Nanobody variants against the C-terminal region of ketopantoate reductase

The target was the C-terminal region of ketopantoate reductase PanE/ApbA, from the Terrabacteria group.

Target sequence: MLNVGVNQTCMVYGTTYGGVINEEEPHRTFISAMREVIAVANAEGIALSEKELNMYVSLIASLQPDLMPSMAQDRINKKPCEVDAFSGKLIELAERHGLHVPVNRFLNRQAKEIESEYI

Starting nanobody, numbered sequentially along the chain: EVQLVESGGGLVQPGGSLRLSCAASGYTYTFYVMGWYRQAPGKGREFVAAIFDFGSTDYADSVKGRFTISRDNSKNTVYLQMNSLRAEDTAVYYCAAYETDYGVKEYWGQGTQVTVSS

The predicted pose of the binder on its target:
């Protein structure tokens, strides 16, 4: 669930774990996407909070900064990915609860647009 | 208290254009995301367009290429230029503002009617 934010953000910005932690715009986008995930999870009855987000950020910050998650690697290799598997489900769940996830929607559409340039 | 007020709706012929405006008051900072949603009779509220405070935009597939969202951050105002209007664009259009700095907060206007009819 929390992987959606880091994977899509790195793919969309063409950056690494270090970039999503240290560069202002990728970082803000990553954090905001994660807060949307938390809101949807809470509506589904899953107890997530800023505590879990902070733990995950610390984990990402501990990785080698030049590494990148699988979706960002797929972009470099010009390989199609299944962006709908994660963000599509999140958007569907949000709609069921009358919630809005504009950051995740933006990331999903940008990732699809990048992928369409491969074909 | 945050208030969003839409304007610019009305009756227009197919192929025509309208420009919606939405001004926010009661908020001293720039909203992270502002956008537009619409609701046709008997349907749920659907996404139309969003614009981020850093300038990036997002559009629903049904409006891409016809609608253009823009914003004036100094006025906390968002605009929707709607061109090549079709009957299926008929709906109440709602302005939305969205903030994540201390958790997710959503703000909504009261809506403005857009009717595309011969």
């Amino acid at each position: 669930m929390l992987n959606v934010g880091v994977n899509q953000t790195c793919m969309v910005y063409g950056t690494t774990y270090g970039g999503v932690i240290n560069e202002e715009e990728p970082h803000r986008t990553f954090i905001s996407a994660m807060r949307e995930v938390i809101a949807v999870a809470n509506a589904e009855g899953i107890a997530l909070s800023e505590k879990e987000l902070n733990m995950y950020v610390s984990l990402i910050a501990s990785l080698q900064p030049d590494l990148m998650p699988s979706m960002a690697q797929d972009r470099i290799n010009k390989k199609p990915c299944e962006v709908d598997a994660f963000s599509g489900k999140l958007i569907e769940l949000a709609e069921r609860h009358g919630l809005h996830v504009p950051v995740n929607r933006f990331l999903n559409r940008q990732a699809k647009e990048i992928e369409s340039e491969y074909i | 208290e945050v208030q969003l007020v839409e304007s610019g709706g009305g009756l227009v012929q197919p192929g025509g254009s309208l420009r919606l405006s939405c001004a926010a008051s009661g908020y001293t900072y720039t909203f992270y995301v502002m956008g537009w949603y619409r609701q046709a009779p008997g349907k749920g509220r659907e996404f139309v367009a969003a614009i981020f405070d850093f300038g990036s935009t997002d559009y629903a597939d049904s409006v891409k290429g016809r609608f253009t969202i823009s914003r004036d951050n100094s006025k906390n105002t968002v605009y929707l230029q709607m061109n090549s209007l079709r009957a299926e664009d008929t709906a109440v259009y709602y302005c939305a503002a969205y903030e994540t700095d201390y958790g997710v907060k959503e703000y909504w206007g009261q809506g403005t009617q857009v009717t595309v009819s011969s």

All structures and outcomes here were computed predictions, and nothing was measured in a laboratory.

We begin with Val104Asp in the nanobody's CDR3, where valine rested against the target's Arg35, Glu36 and Ala39. It came out behind the starting design, our reference, in the prediction. Aspartate formed a salt bridge with Arg35 but lost the other contacts, so a negative charge near Glu36 was probably a poor trade for nonpolar packing.

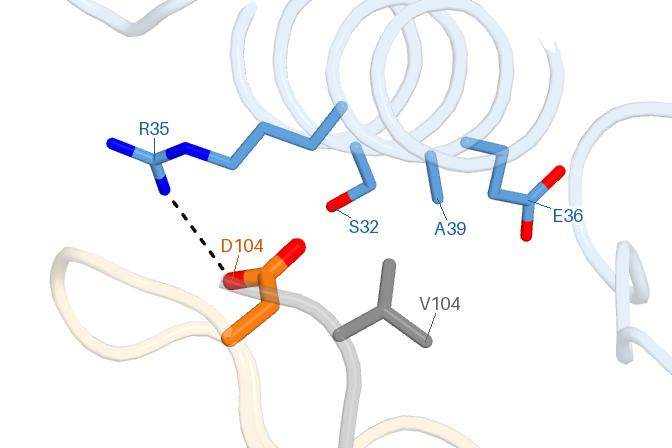
Val104Asp is shown with the old side chain in gray, the new one in orange, and the target's Arg35, Glu36 and Ala39 in blue. The close-ups each come from a single predicted structure, whose polar contacts are dashed; a bond that most other predictions lack is treated as absent in the text.

Glu99Ala shortened a CDR3 residue that only grazed the target's Arg28. This was expected to reduce affinity, and the nanobody could no longer be placed reliably. So faint a contact does not explain the result, though glutamate may have supported the loop's shape.

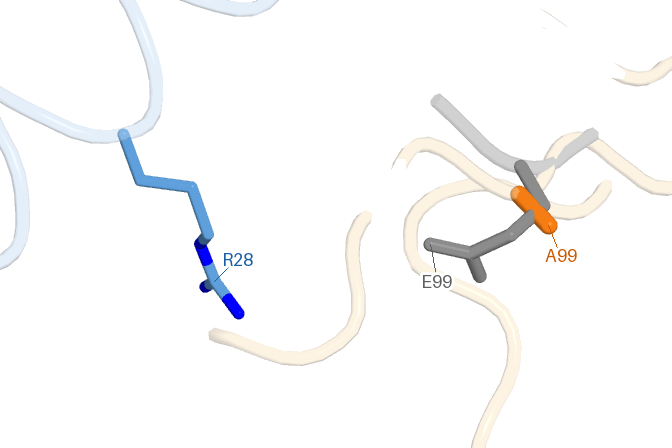
Glu99Ala is shown near the target's Arg28.

The next variant paired Phe54Ser with Asp58Ser in CDR2. Phe54 lay against the target's Glu25, while Asp58 made a salt bridge to target Arg109 and a hydrogen bond to the backbone of target Phe106. The pair fell far behind in the prediction, with no dependable binding geometry. Losing the ring, the charge or both could have been responsible.

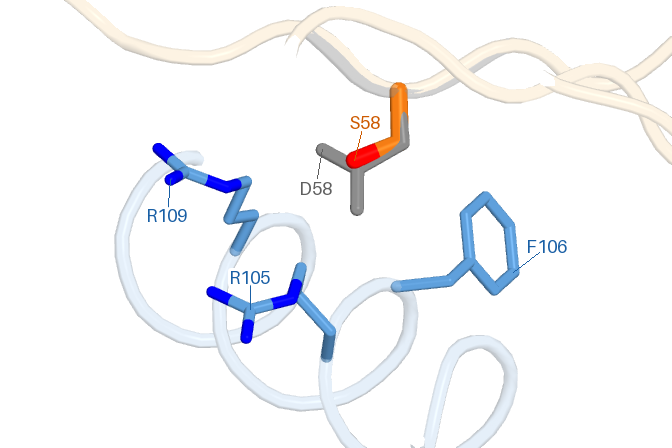
Asp58Ser is laid onto the reference pose beside the target's Arg105, Phe106 and Arg109.

In CDR1, Tyr32Asp replaced a ring nestled among the target's Arg28, Ser32 and Val103. A large reduction in affinity was expected, and the binding position became uncertain. A short, charged side chain presumably could not cover the surface that tyrosine had.

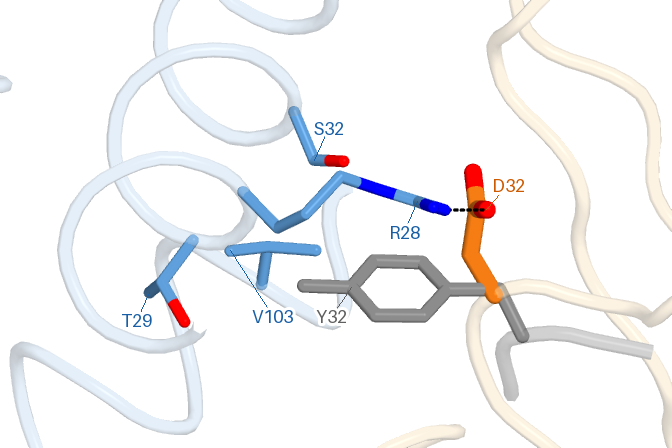
Tyr32Asp appears with the target's Arg28, Ser32 and Val103.

Glu106Gln removed the charge from a CDR3 residue that leaned on the target's His100 and hydrogen-bonded to its side chain and backbone. The variant came out level in the prediction. Glutamine kept the packing and the backbone bond, suggesting that the charge and the side-chain bond were dispensable. The reference stayed unchanged.

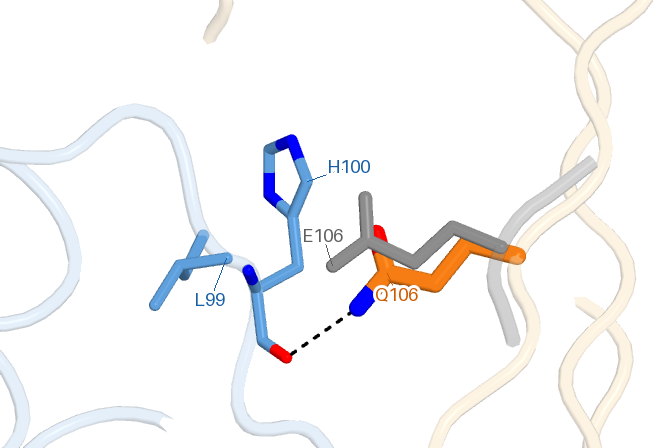
Glu106Gln is shown beside the target's Leu99 and His100.

Glu106His put a ring at that same contact with target His100, and was expected to reduce affinity. Histidine still touched His100 but made neither hydrogen bond. The nanobody's Tyr98 also lost its hold on His100, and its Asp101 lost a backbone bond to target Arg35. Perhaps a rigid ring fitted this spot poorly.

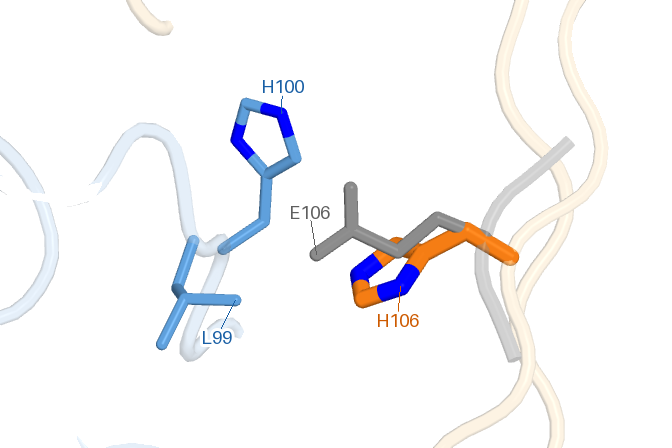
Glu106His appears next to the target's Leu99 and His100.

Phe52Trp and Phe54Trp together enlarged two CDR2 rings, the first touching the target's Val103 and Phe106, the second its Glu25. The prediction put this variant far behind and offered no trustworthy arrangement. Crowding is a plausible cause, although neither tryptophan was tested alone.

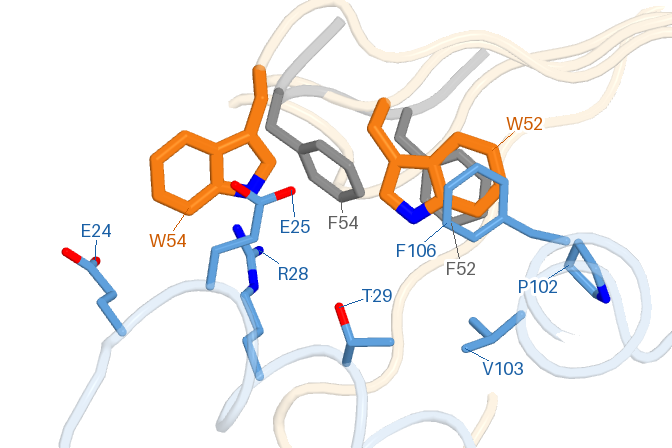
Phe52Trp and Phe54Trp are shown with the target's Glu25, Arg28, Val103 and Phe106.

Tyr32Asp then returned alongside Glu106Phe, changing both the ring against target Arg28, Ser32 and Val103 and the glutamate against target His100. The combination was expected to reduce affinity greatly, and its contacts could not be read reliably. Tyr32Asp had done as much alone, so this told us little about phenylalanine.

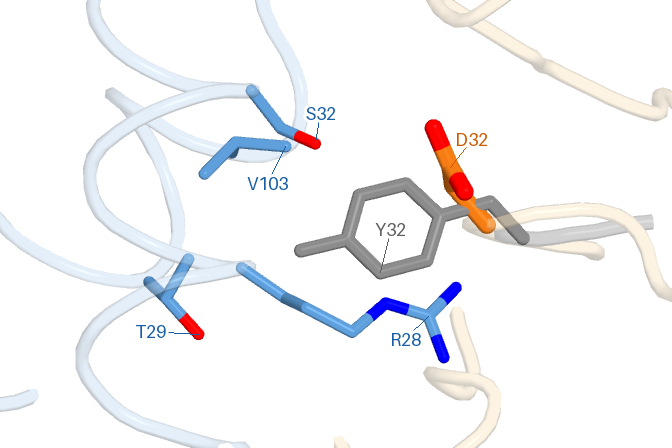
Tyr32Asp is drawn among the target's Arg28, Thr29, Ser32 and Val103.

Phe54Tyr with Asp58Thr added a hydroxyl to the ring beside target Glu25 and removed the charge facing target Arg109. This variant came out far behind in the prediction, without a settled placement. Threonine cannot form the salt bridge, which may have mattered, but the tyrosine could also have contributed.

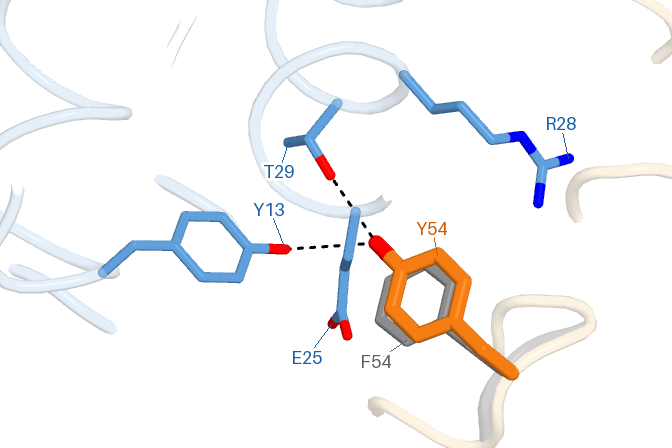
Phe54Tyr appears with the target's Tyr13, Glu25 and Arg28.

Asp58Tyr changed only the aspartate that met the target's Phe106 and Arg109. It was expected to reduce affinity sharply, and no reliable complex emerged. The position evidently mattered in its own right, whether through the lost charge or the added bulk.

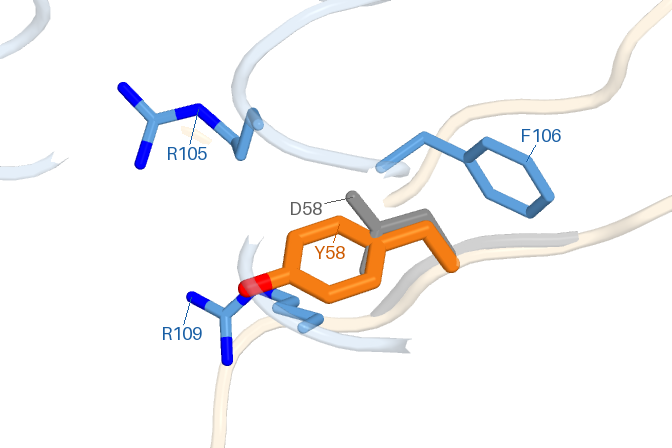
Asp58Tyr is laid onto the reference pose near the target's Arg105, Phe106 and Arg109.

Back in CDR3, Gly103Gln added a side chain where glycine just brushed the target's Arg35. Predicted affinity was essentially unchanged, and the replacement was not kept. Glutamine hardly reached Arg35 either. The nanobody's Tyr102 gained a backbone bond to that arginine while its Tyr98 lost contacts, shifts that may have offset each other.

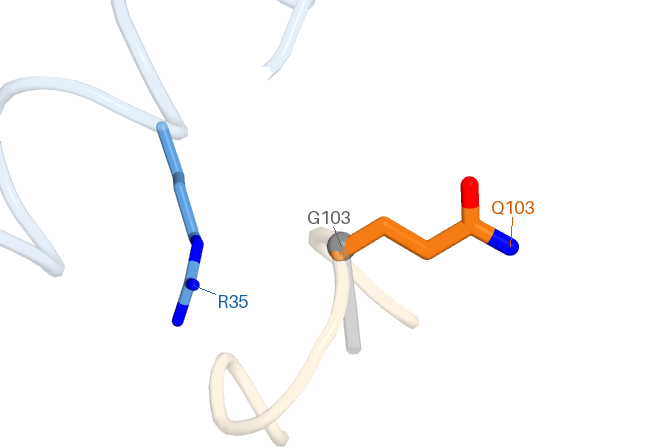
Gly103Gln is shown near the target's Arg35.

Glu106Met exchanged the glutamate hydrogen-bonded to target His100 for a flexible, nonpolar chain. It came out ahead in the prediction and became the reference. Methionine lay against His100 without hydrogen bonds. The contacts lost were the same as with histidine, so they cannot explain the opposite outcomes. One reading is that this site preferred a pliable chain to a ring, and a hydrophobic one most of all.

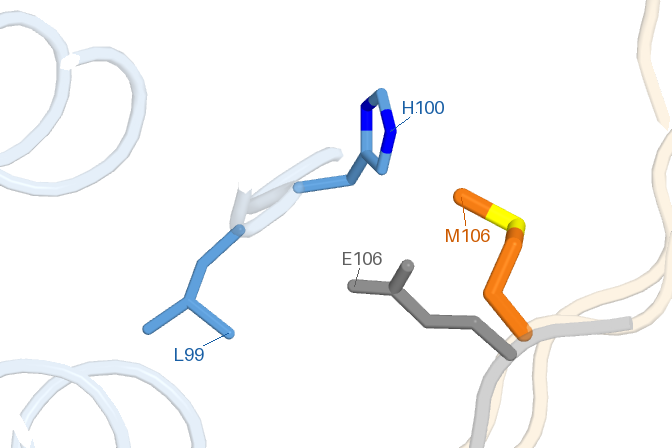
Glu106Met is drawn beside the target's Leu99 and His100.

With Met106 in place, Tyr98Val shrank a CDR3 residue that hydrogen-bonded to the target's Glu36 and pressed against both it and Pro102. Affinity was expected to drop steeply, and the nanobody's placement became doubtful. Valine has neither the reach nor the hydroxyl of tyrosine, and probably could not span those residues.

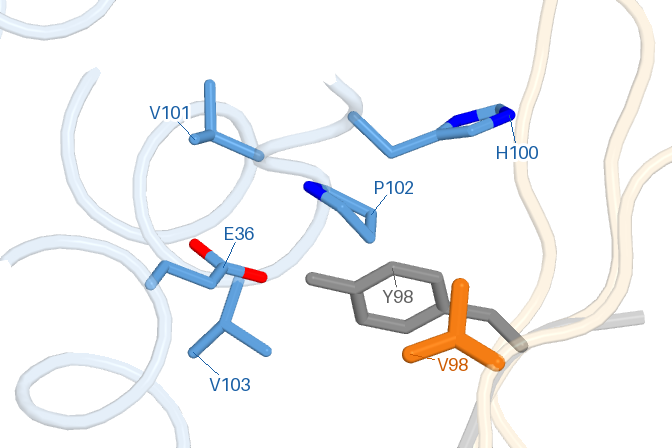
Tyr98Val appears with the target's Glu36, His100 and Pro102.

Ser56Arg in CDR2 came together with Tyr102Gln in CDR3. The serine touched the target's Phe106, and the tyrosine only skimmed its Arg35. The pair was expected to enhance affinity, and both joined the reference. Arg56 kept the Phe106 contact, reached target Tyr13 and formed a salt bridge with target Glu25. Gln102 made no lasting contact, but neighboring Asp101 gained a salt bridge to Arg35. Arginine's length and charge offer an appealing explanation, though the two replacements were never separated.

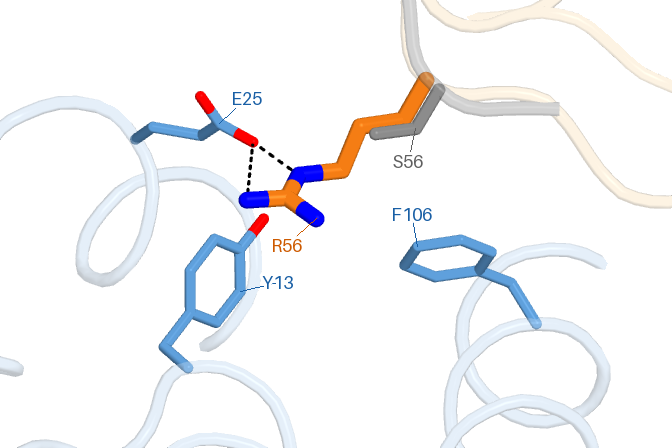
Ser56Arg is shown with the target's Tyr13, Glu25 and Phe106.

Tyr29Gly removed a CDR1 ring that had no consistent contact with the target. The prediction placed it even with the reference, which was retained. Glycine made no steady contact either, so this position probably lay outside the interface.

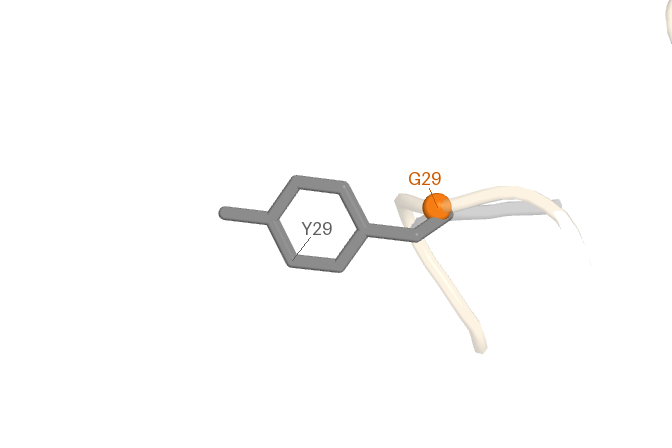
Tyr29Gly is shown with no target residue close enough to draw.

Val104Phe enlarged the valine lying against the target's Arg35, Glu36 and Ala39. It finished far behind in the prediction. Phenylalanine touched the same residues, but the nanobody's Thr100 lost its packing with Arg35, and its Met106 with target Pro102. The ring may have been too bulky for CDR3 to sit snugly on the helix.

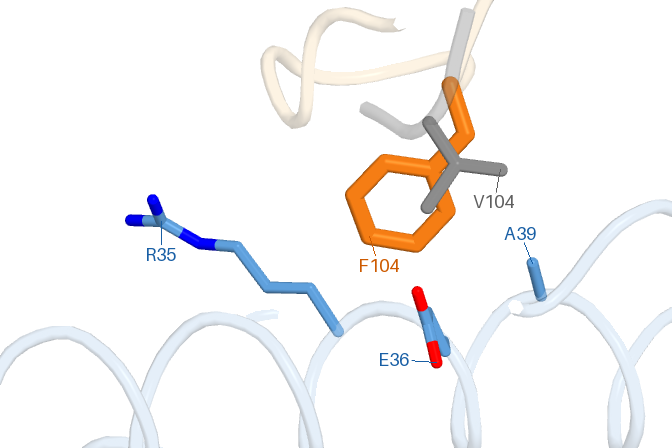
Val104Phe appears against the target's Arg35, Glu36 and Ala39.

Val33Ile added one carbon to a CDR1 residue with no stable target contact. This was expected to enhance affinity, and it was carried into the reference. Isoleucine reached the target's Pro102, and the nanobody's Tyr98 regained its bond to the backbone of target His100. Some packing was lost elsewhere, including that of Arg56 with target Tyr13, but filling a small gap beside the proline apparently counted for more.

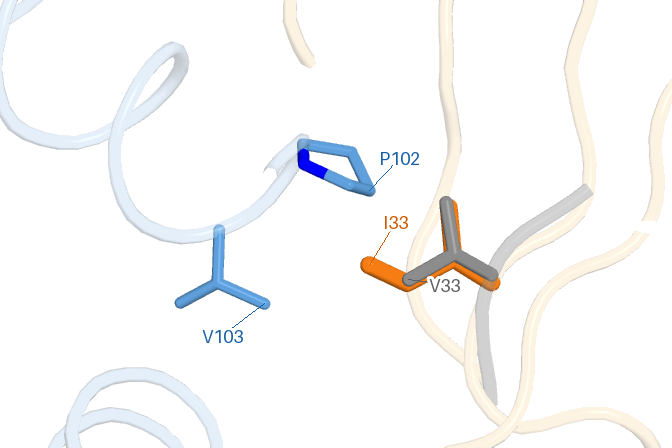
Val33Ile is drawn next to the target's Pro102 and Val103.

Asp58Gln with Asp101Arg replaced two aspartates that formed salt bridges with the target's Arg109 and Arg35, respectively. The variant came out behind in the prediction. Gln58 still lay against target Phe106 and Arg109, Arg101 scarcely met Arg35, and both bridges were gone. A new bridge from the nanobody's Asp61 to Arg109 seemingly did not compensate, though each replacement's share remains unknown.

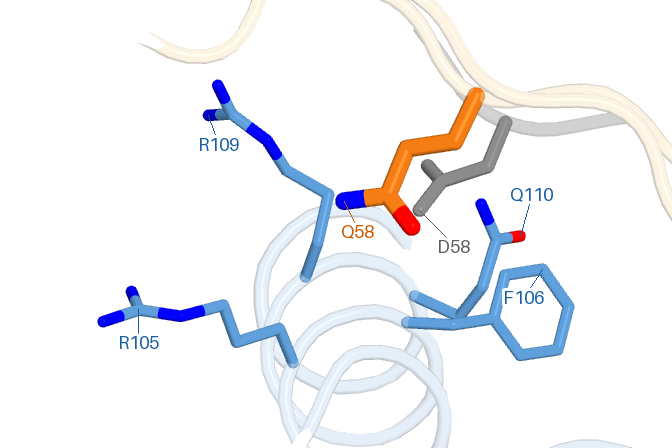
Asp58Gln is shown with the target's Phe106, Arg109 and Gln110.

The best design overall therefore carried Val33Ile, Ser56Arg, Tyr102Gln and Glu106Met. It came out far ahead of the start in the prediction, with an interface modelled at moderate confidence.

Final sequence: EVQLVESGGGLVQPGGSLRLSCAASGYTYTFYIMGWYRQAPGKGREFVAAIFDFGRTDYADSVKGRFTISRDNSKNTVYLQMNSLRAEDTAVYYCAAYETDQGVKMYWGQGTQVTVSS

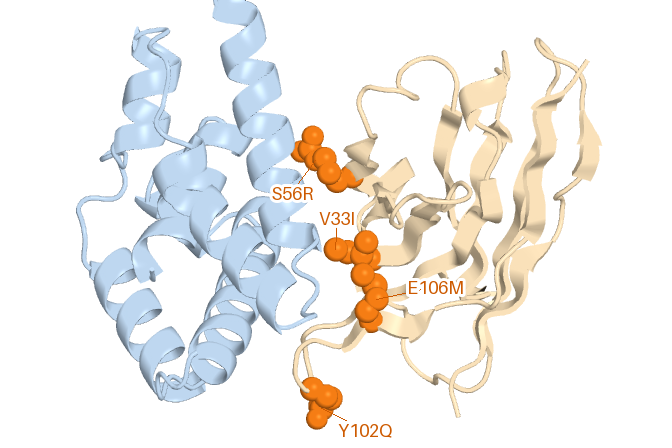
The whole final complex shows the target in pale blue and the nanobody in pale orange, with side chains that differ from the start as orange spheres.

Taken together, the predictions favored a binder with aromatic anchors: Tyr32 against the target's Arg28 and Ser32, and Tyr98 spanning its Glu36 and Pro102. They also supported keeping the nanobody's Phe52 and Phe54, although these were changed only in paired replacements. Around those rings they favored complementary charges, most clearly Asp58 facing target Arg109 and, on evidence from pairs, Arg56 facing target Glu25 and Asp101 facing target Arg35.

The predictions also favored carefully sized nonpolar side chains: isoleucine at 33 against target Pro102, flexible methionine at 106 against target His100, and compact valine at 104 against target Glu36 and Ala39. Nanobody positions 29 and 103 tolerated the replacements tried. The changes to avoid, by these predictions, were shrinking the anchoring tyrosines, giving up the aspartate at 58, putting tryptophan at both 52 and 54, placing histidine at 106, and bringing an acid or a large ring to 104.